A small helical binder that lies across a β-sheet has to solve two chemical problems at once. It must cover exposed nonpolar side chains closely enough to displace water, and it must accommodate the charged residues and free backbone groups around them, which are costly to bury without a partner. The site considered here poses both problems. It belongs to the endodeoxyribonuclease RusA from Collinsella, and the sequence used may represent a single domain of that protein.

The target sequence is MARRELIDRLEFFIPTNRVAKNGRKQGMDGLNEIVRQSRGNVHLANKRKYENERHVAKYALEAMKEAGWVADERLCFVELTFIEPDKRRDDDNVFAGAKYILDALCRPHPRGGRIIHSNGVGAFFDDDPFHVALHCKRGEPDKQNPGVRVRITRMVEDGS

The starting binder sequence is MKKIKRIIKRNNIASLKANIELVEEYIKSAEEQAERTSDEDIRRKLNRQRRYLEKVLKELKKRLKKKEAKQ

Structure prediction before any mutation:
């Protein structure tokens, strides 16, 4: 069995998956998009949520493979830096995206007789407070490359 | 909490200080987020996160005191 490389940090960028009709890049889905979808049609809302999770998962898997990242039970400090194209959306709207980002990163696991986070890539064991401490912040706006920077830092396990 | 204590026991002083800084930052973040949210479910999750981190912080500081006293 190959030796597993233990690292304390995984970092990657998720470019936005949203482009306006005029070709301008938009921030990733926030509260307004999530709420609008829920009020319109539950099946369409679920489809859009799944689309966002698949998008996150694509970049997370790439980073995990490159880094040799293997989840374990350590407490993870997850920093999400939201890069918006401008300053128009407020924090409550923007940070609502954390929900589907964490869902996509979490390990699928049983809860209440079913598997939750079935599309999650397993960057961490569970999204409860014993496994994830979340920090959401904004970065400098960027019209060219809006998206979300993810940094997962695990408690240092090894000592000298 | 059993695994966390094992990790803390093996940490050197530099690792203990690094972990303390991370935990303190995230405790403050959880407090601020809980104060701002109007969603009771989110507030409850943030408070659970904060309370757990406070327990972790207590263990980290206890161990750091022990190691510094032996220097």
């Amino acid at each position: 069995m190959a030796r597993r490389e233990l690292i304390d940090r995984l970092e990657f960028f998720i470019p936005t998956n949203r482009v306006a009709k005029n070709g301008r890049k938009q921030g990733m889905d926030g509260l307004n998009e999530i709420v609008r979808q829920s009020r319109g049609n539950v099946h369409l809302a679920n489809k859009r949520k799944y689309e966002n999770e698949r998008h996150v998962a694509k970049y997370a898997l790439e980073a995990m493979k490159e880094a040799g990242w293997v989840a374990d039970e350590r407490l993870c400090f997850v920093e999400l830096t939201f890069i918006e194209p401008d300053k128009r959306r407020d924090d409550d709207n923007v940070f609502a995206g954390a929900k589907y980002i964490l869902d996509a990163l979490c390990r699928p696991h049983p809860r209440g007789g079913r598997i939750i986070h079935s599309n999650g890539v397993g960057a961490f064991f569970d999204d409860d407070p014993f496994h994830v401490a979340l920090h959401c912040k904004r970065g400098e706006p960027d019209k060219q490359n809006p998206g979300v920077r993810v940094r997962i830092t695990r408690m240092v396990e090894d000592g000298s | 909490m059993k695994k966390i204590k094992r990790i803390i026991k093996r940490n050197n002083i530099a690792s203990l200080k690094a972990n303390i800084e991370l935990v303190e930052e995230y405790i403050k973040s959880a407090e601020e987020q809980a104060e701002r949210t109007s969603d009771e479910d989110i507030r409850r999750k943030l408070n659970r996160q904060r309370r757990y981190l406070e327990k972790v912080l207590k263990e980290l500081k206890k161990r750091l005191k022990k190691k510094e006293a032996k220097q």

All structures and binding outcomes described here are computed, and none has been measured.

The binder has three helices. The first, with the loop that follows it, meets the target around M155 to D158. The second crosses the sheet over target F77 and H135, and the third lies against target P129, F130 and A133. Each step makes one or more mutations in the template, meaning the best design so far, and is judged against it. Mutations always refer to the binder.

The first step, S38K, is predicted to improve binding greatly. In the loop after helix 2, the serine has no stable contact with the target, whereas the lysine forms a hydrogen bond to target D92 through its backbone. Binder T37 also gains a hydrogen bond to D92, while binder Q33 loses its bond to the backbone of target L134 and binder V56 loses contact with target M155. Although a positive charge suits an acidic neighbourhood, no salt bridge from the lysine appears, so the benefit may come from how the loop settles against D92. The mutant becomes the template.

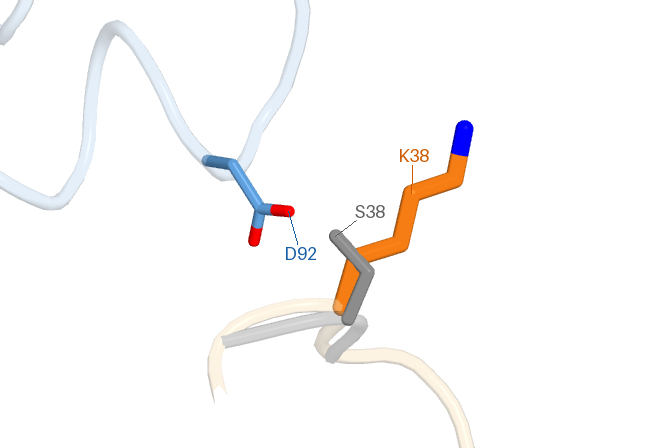
S38K beside target D92, with the earlier binder laid onto the new pose, the old side chain in gray, the new one in orange and the target in blue. These views use one predicted model apiece and draw its polar contacts as dashes; a bond that most other predictions lack is treated as absent in the text.

L22I, in helix 2, is predicted to improve binding further. Leucine and isoleucine both rest against target F77 and T153, so the contacts alone do not explain the gain. Isoleucine branches closer to the backbone and may fit this patch of sheet more snugly. The template now carries S38K and L22I.

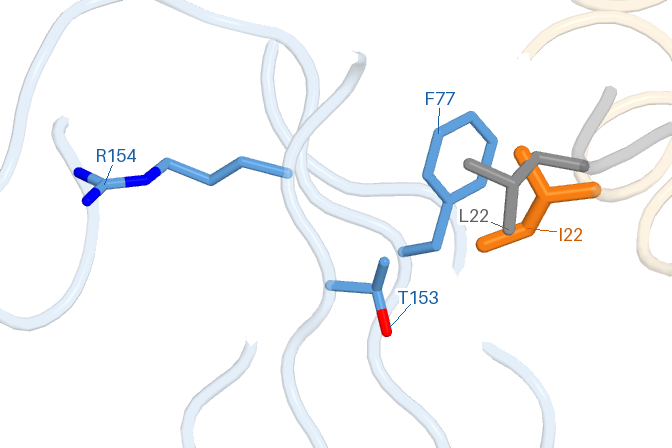
L22I with target F77, T153 and R154.

A turn earlier in helix 2, A18V is predicted to impair binding severely. The alanine only grazes target V156, while the valine presses against both V156 and target L6. Contacts appear elsewhere, but helix 1 loses those between binder K3, I4 and I7 and target E73, M155 and E157, respectively. The extra bulk probably changes how the binder sits, at a cost that the new contacts cannot repay. Alanine stays.

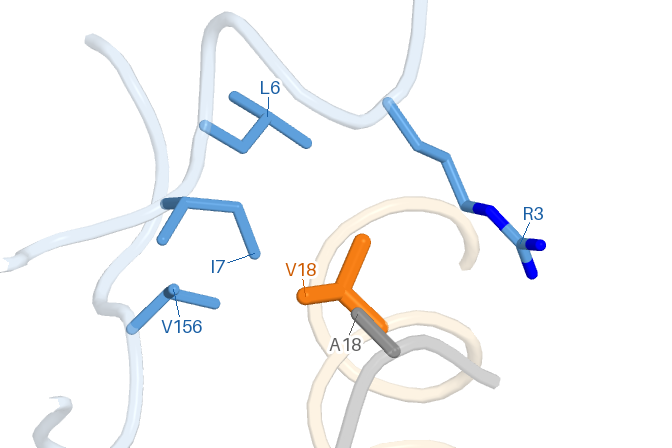
A18V with target R3, L6, I7 and V156.

A large impairment of binding is predicted for V23Y, also in helix 2. The valine touches target F77, and the tyrosine reaches both F77 and target M155. Despite some new hydrogen bonds elsewhere, binder I22 parts from target T153, binder R48 parts from target P129, and the bond between binder T37 and target D92 disappears. The ring seems too large for this position, and the template is unchanged.

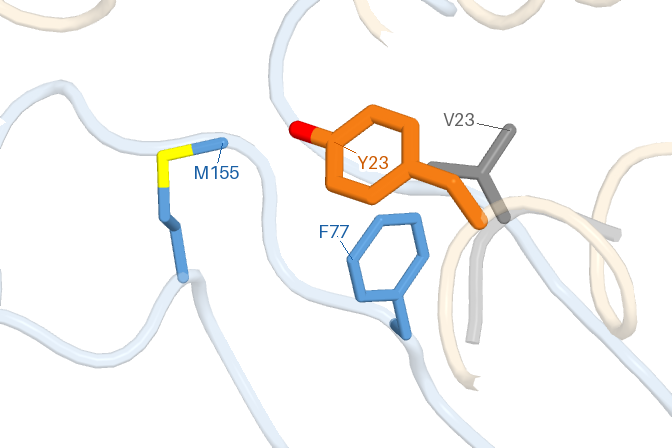
V23Y with target F77 and M155.

Together, V56I and L60F in helix 3 are predicted to leave binding about the same. Position 56 goes from brushing target M155 to brushing both M155 and target L75, and the phenylalanine at 60 lies against M155 as the leucine does. The larger side chains thus do much the same work as the smaller ones. Neither is adopted.

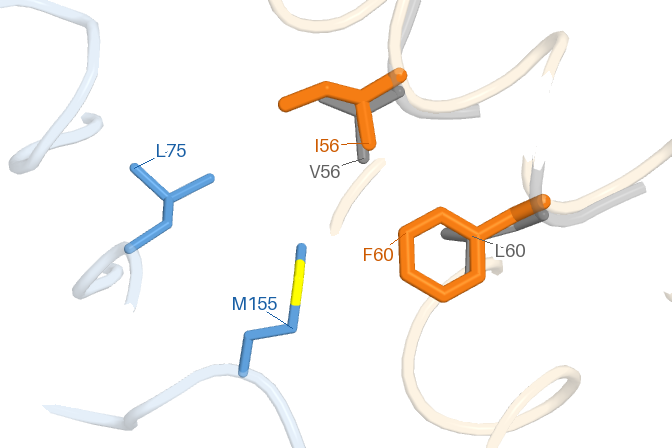
V56I and L60F with target L75 and M155.

The next step combines E25Q and Y26S in helix 2, and is predicted to impair binding greatly. The glutamine removes a negative charge close to target E79 but makes no lasting contact. The tyrosine spans target F77, A133, L134 and H135, of which the serine reaches only F77, and the binder shifts on the target. Uncovering so much of the sheet is a plausible cause, although this step cannot separate the two mutations. Both are discarded.

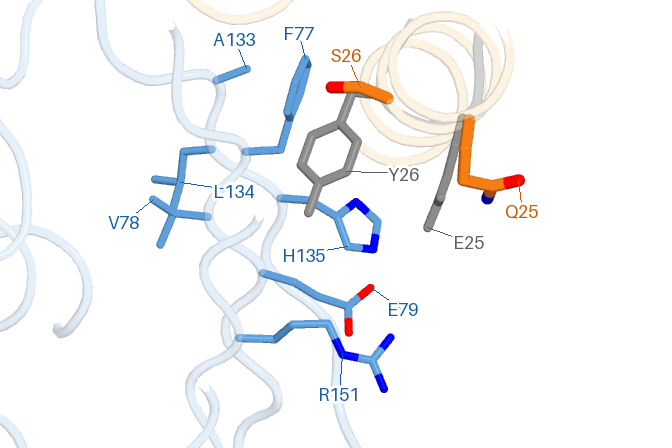
E25Q and Y26S with target F77, E79, A133, L134, H135 and R151.

With Q33N, near the end of helix 2, predicted binding is essentially unchanged. The glutamine makes only glancing contact with target C136, whereas the shorter asparagine forms a hydrogen bond to its backbone. Such a bond may do little more than replace one to water. The template keeps its glutamine.

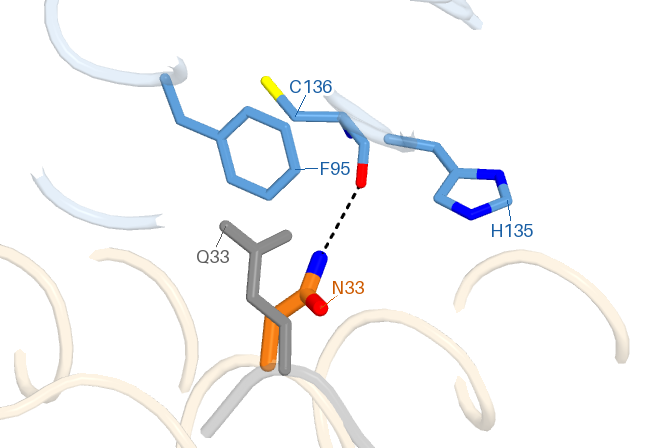
Q33N with target F95, H135 and C136.

S15P and R36I, at opposite ends of helix 2, are predicted to impair binding sharply. The serine touches target V156 and forms a hydrogen bond to target D158. Proline, which has neither a hydroxyl nor a backbone NH, loses that bond and lies against target L6 and V156. At position 36, a faint contact between arginine and target D91 gives way to no stable contact, and helix 1 also loses its hold on target E73 and R74. Either mutation could be responsible, and neither is kept.

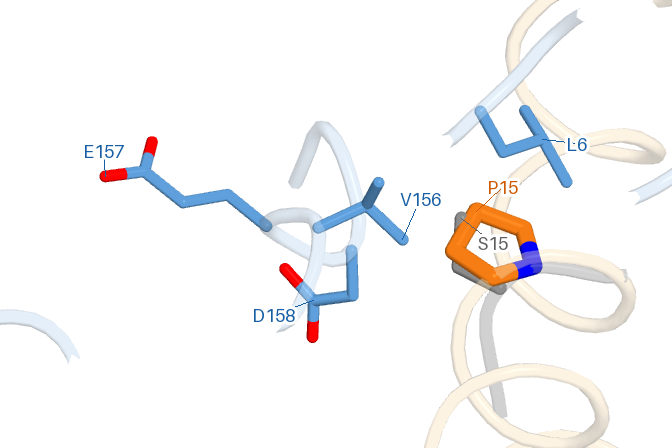
S15P with target L6, V156, E157 and D158.

S15L, made alone, is also predicted to impair binding greatly. The leucine meets target L6 but gives up both the contact with target V156 and the hydrogen bond to D158. Nearby, binder N19 loses its contact with V156, including the bond to its backbone. Taken with the proline result, this suggests that position 15 needs a small polar side chain that can donate a hydrogen bond. The serine remains.

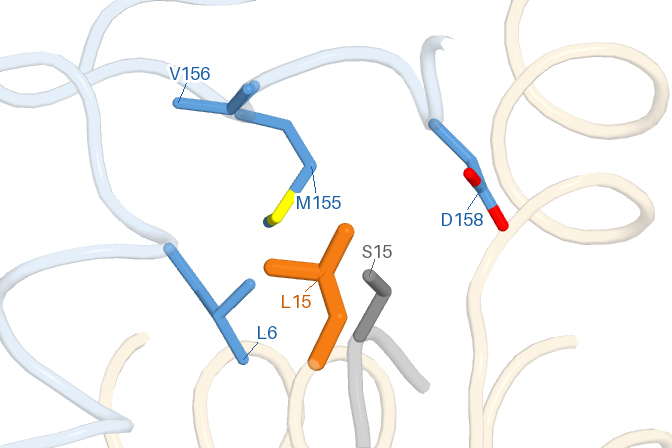
S15L with target L6, M155, V156 and D158.

In helix 3, Y52M is predicted to impair binding, though less severely. Both side chains lie against target P129 and F130, but a flexible thioether probably covers these rings less well than a flat aromatic group. Helix 1 also changes partners, as binder K3 and I7 leave target E73 and R74 for F130. The tyrosine is retained.

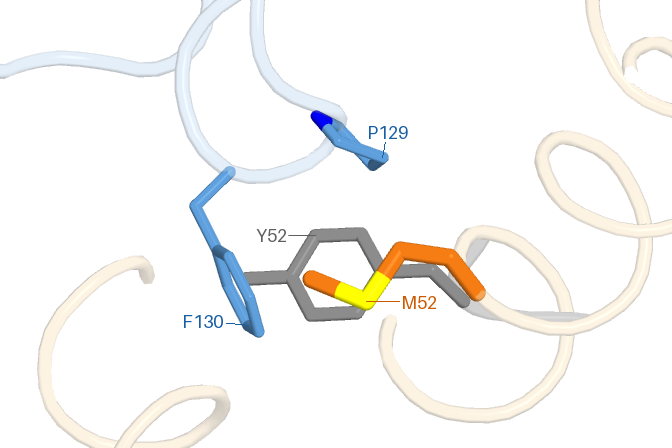
Y52M with target P129 and F130.

The conservative mutation E25D is predicted to impair binding markedly. The glutamate in helix 2 sits near the like-charged target E79, and the aspartate has no persistent contact, so the contacts offer no explanation. Aspartate is less favourable than glutamate within a helix, which may contribute. The template stays as it is.

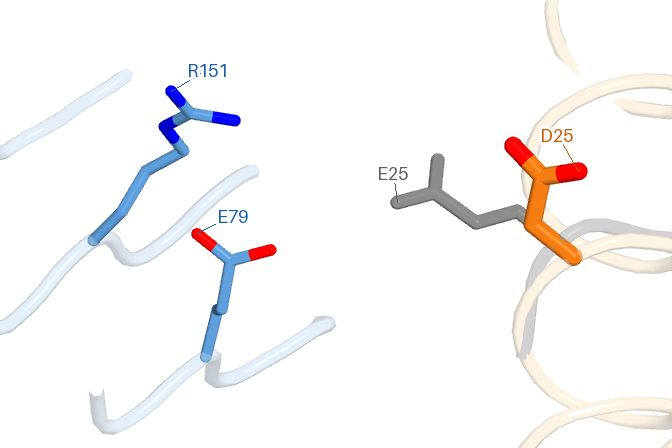
E25D with target E79 and R151.

Y26F makes no appreciable difference to predicted binding. The phenylalanine preserves the contacts of the tyrosine with target F77, A133, L134 and H135, and adds target V78. The hydroxyl therefore appears dispensable, and the earlier result with serine points to the ring as the useful part. With nothing gained, tyrosine stays in the template.

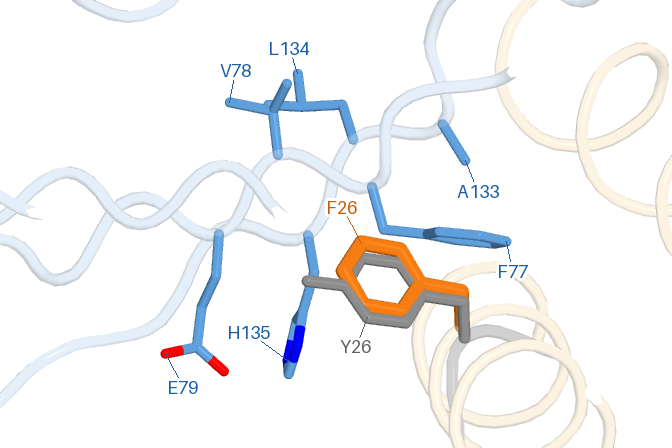
Y26F with target F77, V78, E79, A133, L134 and H135.

In the loop after helix 2, T37N is predicted to impair binding substantially. The threonine forms a hydrogen bond to target D92, which the asparagine scarcely reaches. An amide can also donate a hydrogen bond, so the difficulty is probably one of geometry. This supports the inference that the attachment to D92 matters, and the threonine is kept.

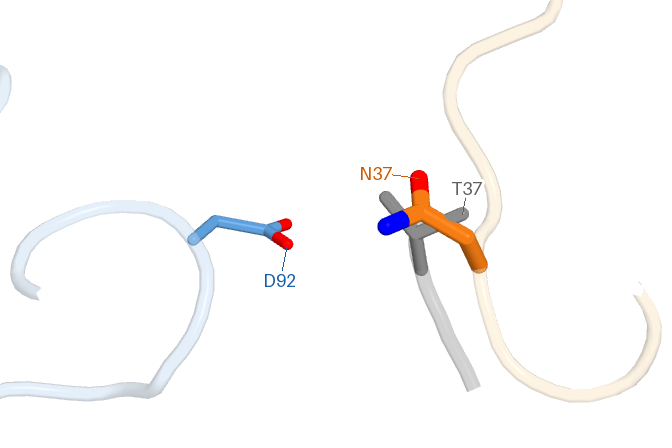
T37N with target D92.

The pairing of N12S with Q33W is predicted to improve binding. In the loop after helix 1, the serine preserves the backbone hydrogen bond that the asparagine makes to target D158 and adds a side-chain bond to the same residue. At position 33, where glutamine only skims target C136, the broad indole lies against target F95, L134 and C136. Each change suits its surroundings, one acidic and the other nonpolar, but neither is tested alone and the gain cannot be divided between them. Both join S38K and L22I in the template.

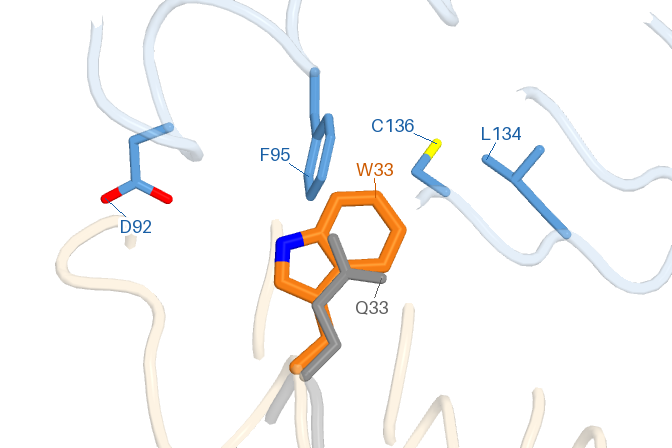
Q33W with target D92, F95, L134 and C136.

Y26N together with L53F is predicted to impair binding heavily. The asparagine retains only target F77 from the patch that the tyrosine covers, while in helix 3 the phenylalanine extends from target A133 to L75 and F77. The binder moves, with its E25 forming salt bridges to target R9 and R151, its V23 leaving F77 and its Q49 losing a bond to the backbone of target L134. The resemblance to the step containing Y26S implicates the missing ring, although crowding by the phenylalanine may contribute. Neither mutation is carried forward.

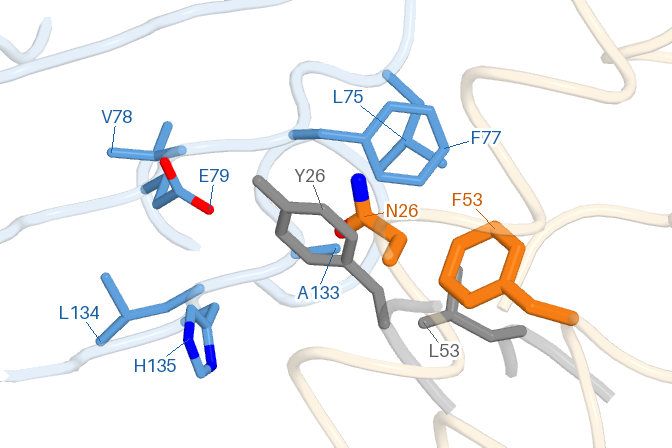
Y26N and L53F with target L75, F77, A133, L134 and H135.

Predicted binding is little affected by S29Y in helix 2. Serine and tyrosine both touch target H135, and the ring finds no additional partner. Binder E25 is no longer close to target E79, but relieving this apparent repulsion brings no net benefit. The template keeps the serine.

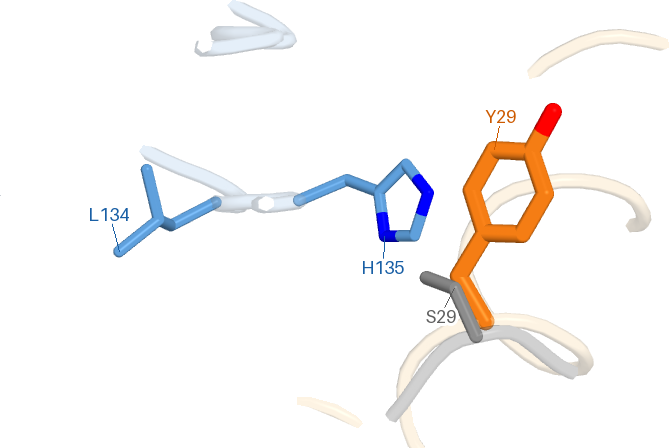
S29Y with target L134 and H135.

S12Y is predicted to impair binding strongly. The serine is hydrogen bonded to target D158 through both backbone and side chain, whereas the tyrosine merely leans on it. Binder I4 also loses target M155, and binder I7 loses target R74 and E157. Since the smaller asparagine preserves the backbone bond, the ring probably displaces the loop and helix 1 with it. The mutation is not adopted.

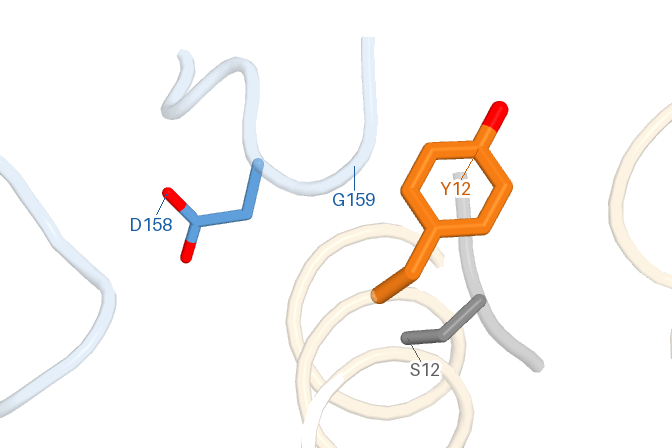
S12Y with target D158 and G159.

The best design overall therefore carries N12S, L22I, Q33W and S38K. It is predicted to bind far better than the starting design, and its interface is modelled with confidence.

Its sequence is MKKIKRIIKRNSIASLKANIEIVEEYIKSAEEWAERTKDEDIRRKLNRQRRYLEKVLKELKKRLKKKEAKQ

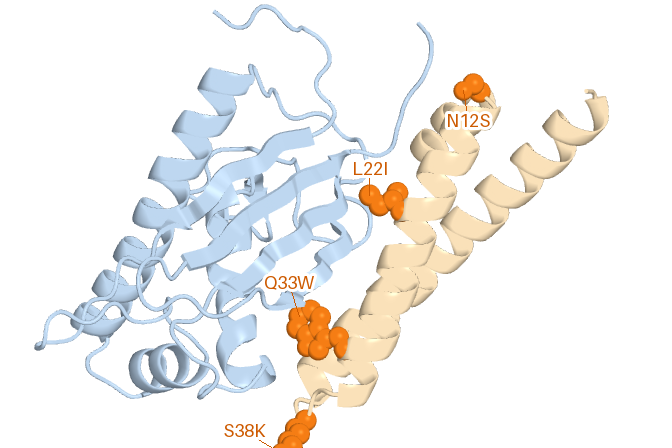
The final complex, with the target in pale blue, the binder in pale orange and the side chains that differ from the start as orange spheres.

Against this target, the predictions favour a nonpolar centre held between two polar attachments. At the centre, the binder is best served by an aromatic ring at position 26, either tyrosine or phenylalanine, and by compact branched side chains, I22 and V23, over target F77. Binder Y52 covers target P129 and F130, and binder I4, I8 and L60 surround target M155. Tryptophan at 33 suits the patch at target F95, L134 and C136, although its support comes only from a paired mutation. At one end, binder S12 and S15 bond to target D158, with binder N11 and N19 engaging the backbone of target V156. At the other, binder T37 and the backbone of K38 hold target D92, and binder R36 pairs with target D91.

The predictions disfavour added bulk at binder positions 12, 15, 18 and 23, even where it creates new contacts, as well as the loss of the ring at 26 or 52. They also caution against seemingly mild exchanges such as E25D and T37N, and offer no reward for larger side chains at 29, 56 and 60. The favoured side chains fit their own patch of the target while leaving the attachments at D92 and D158 in place.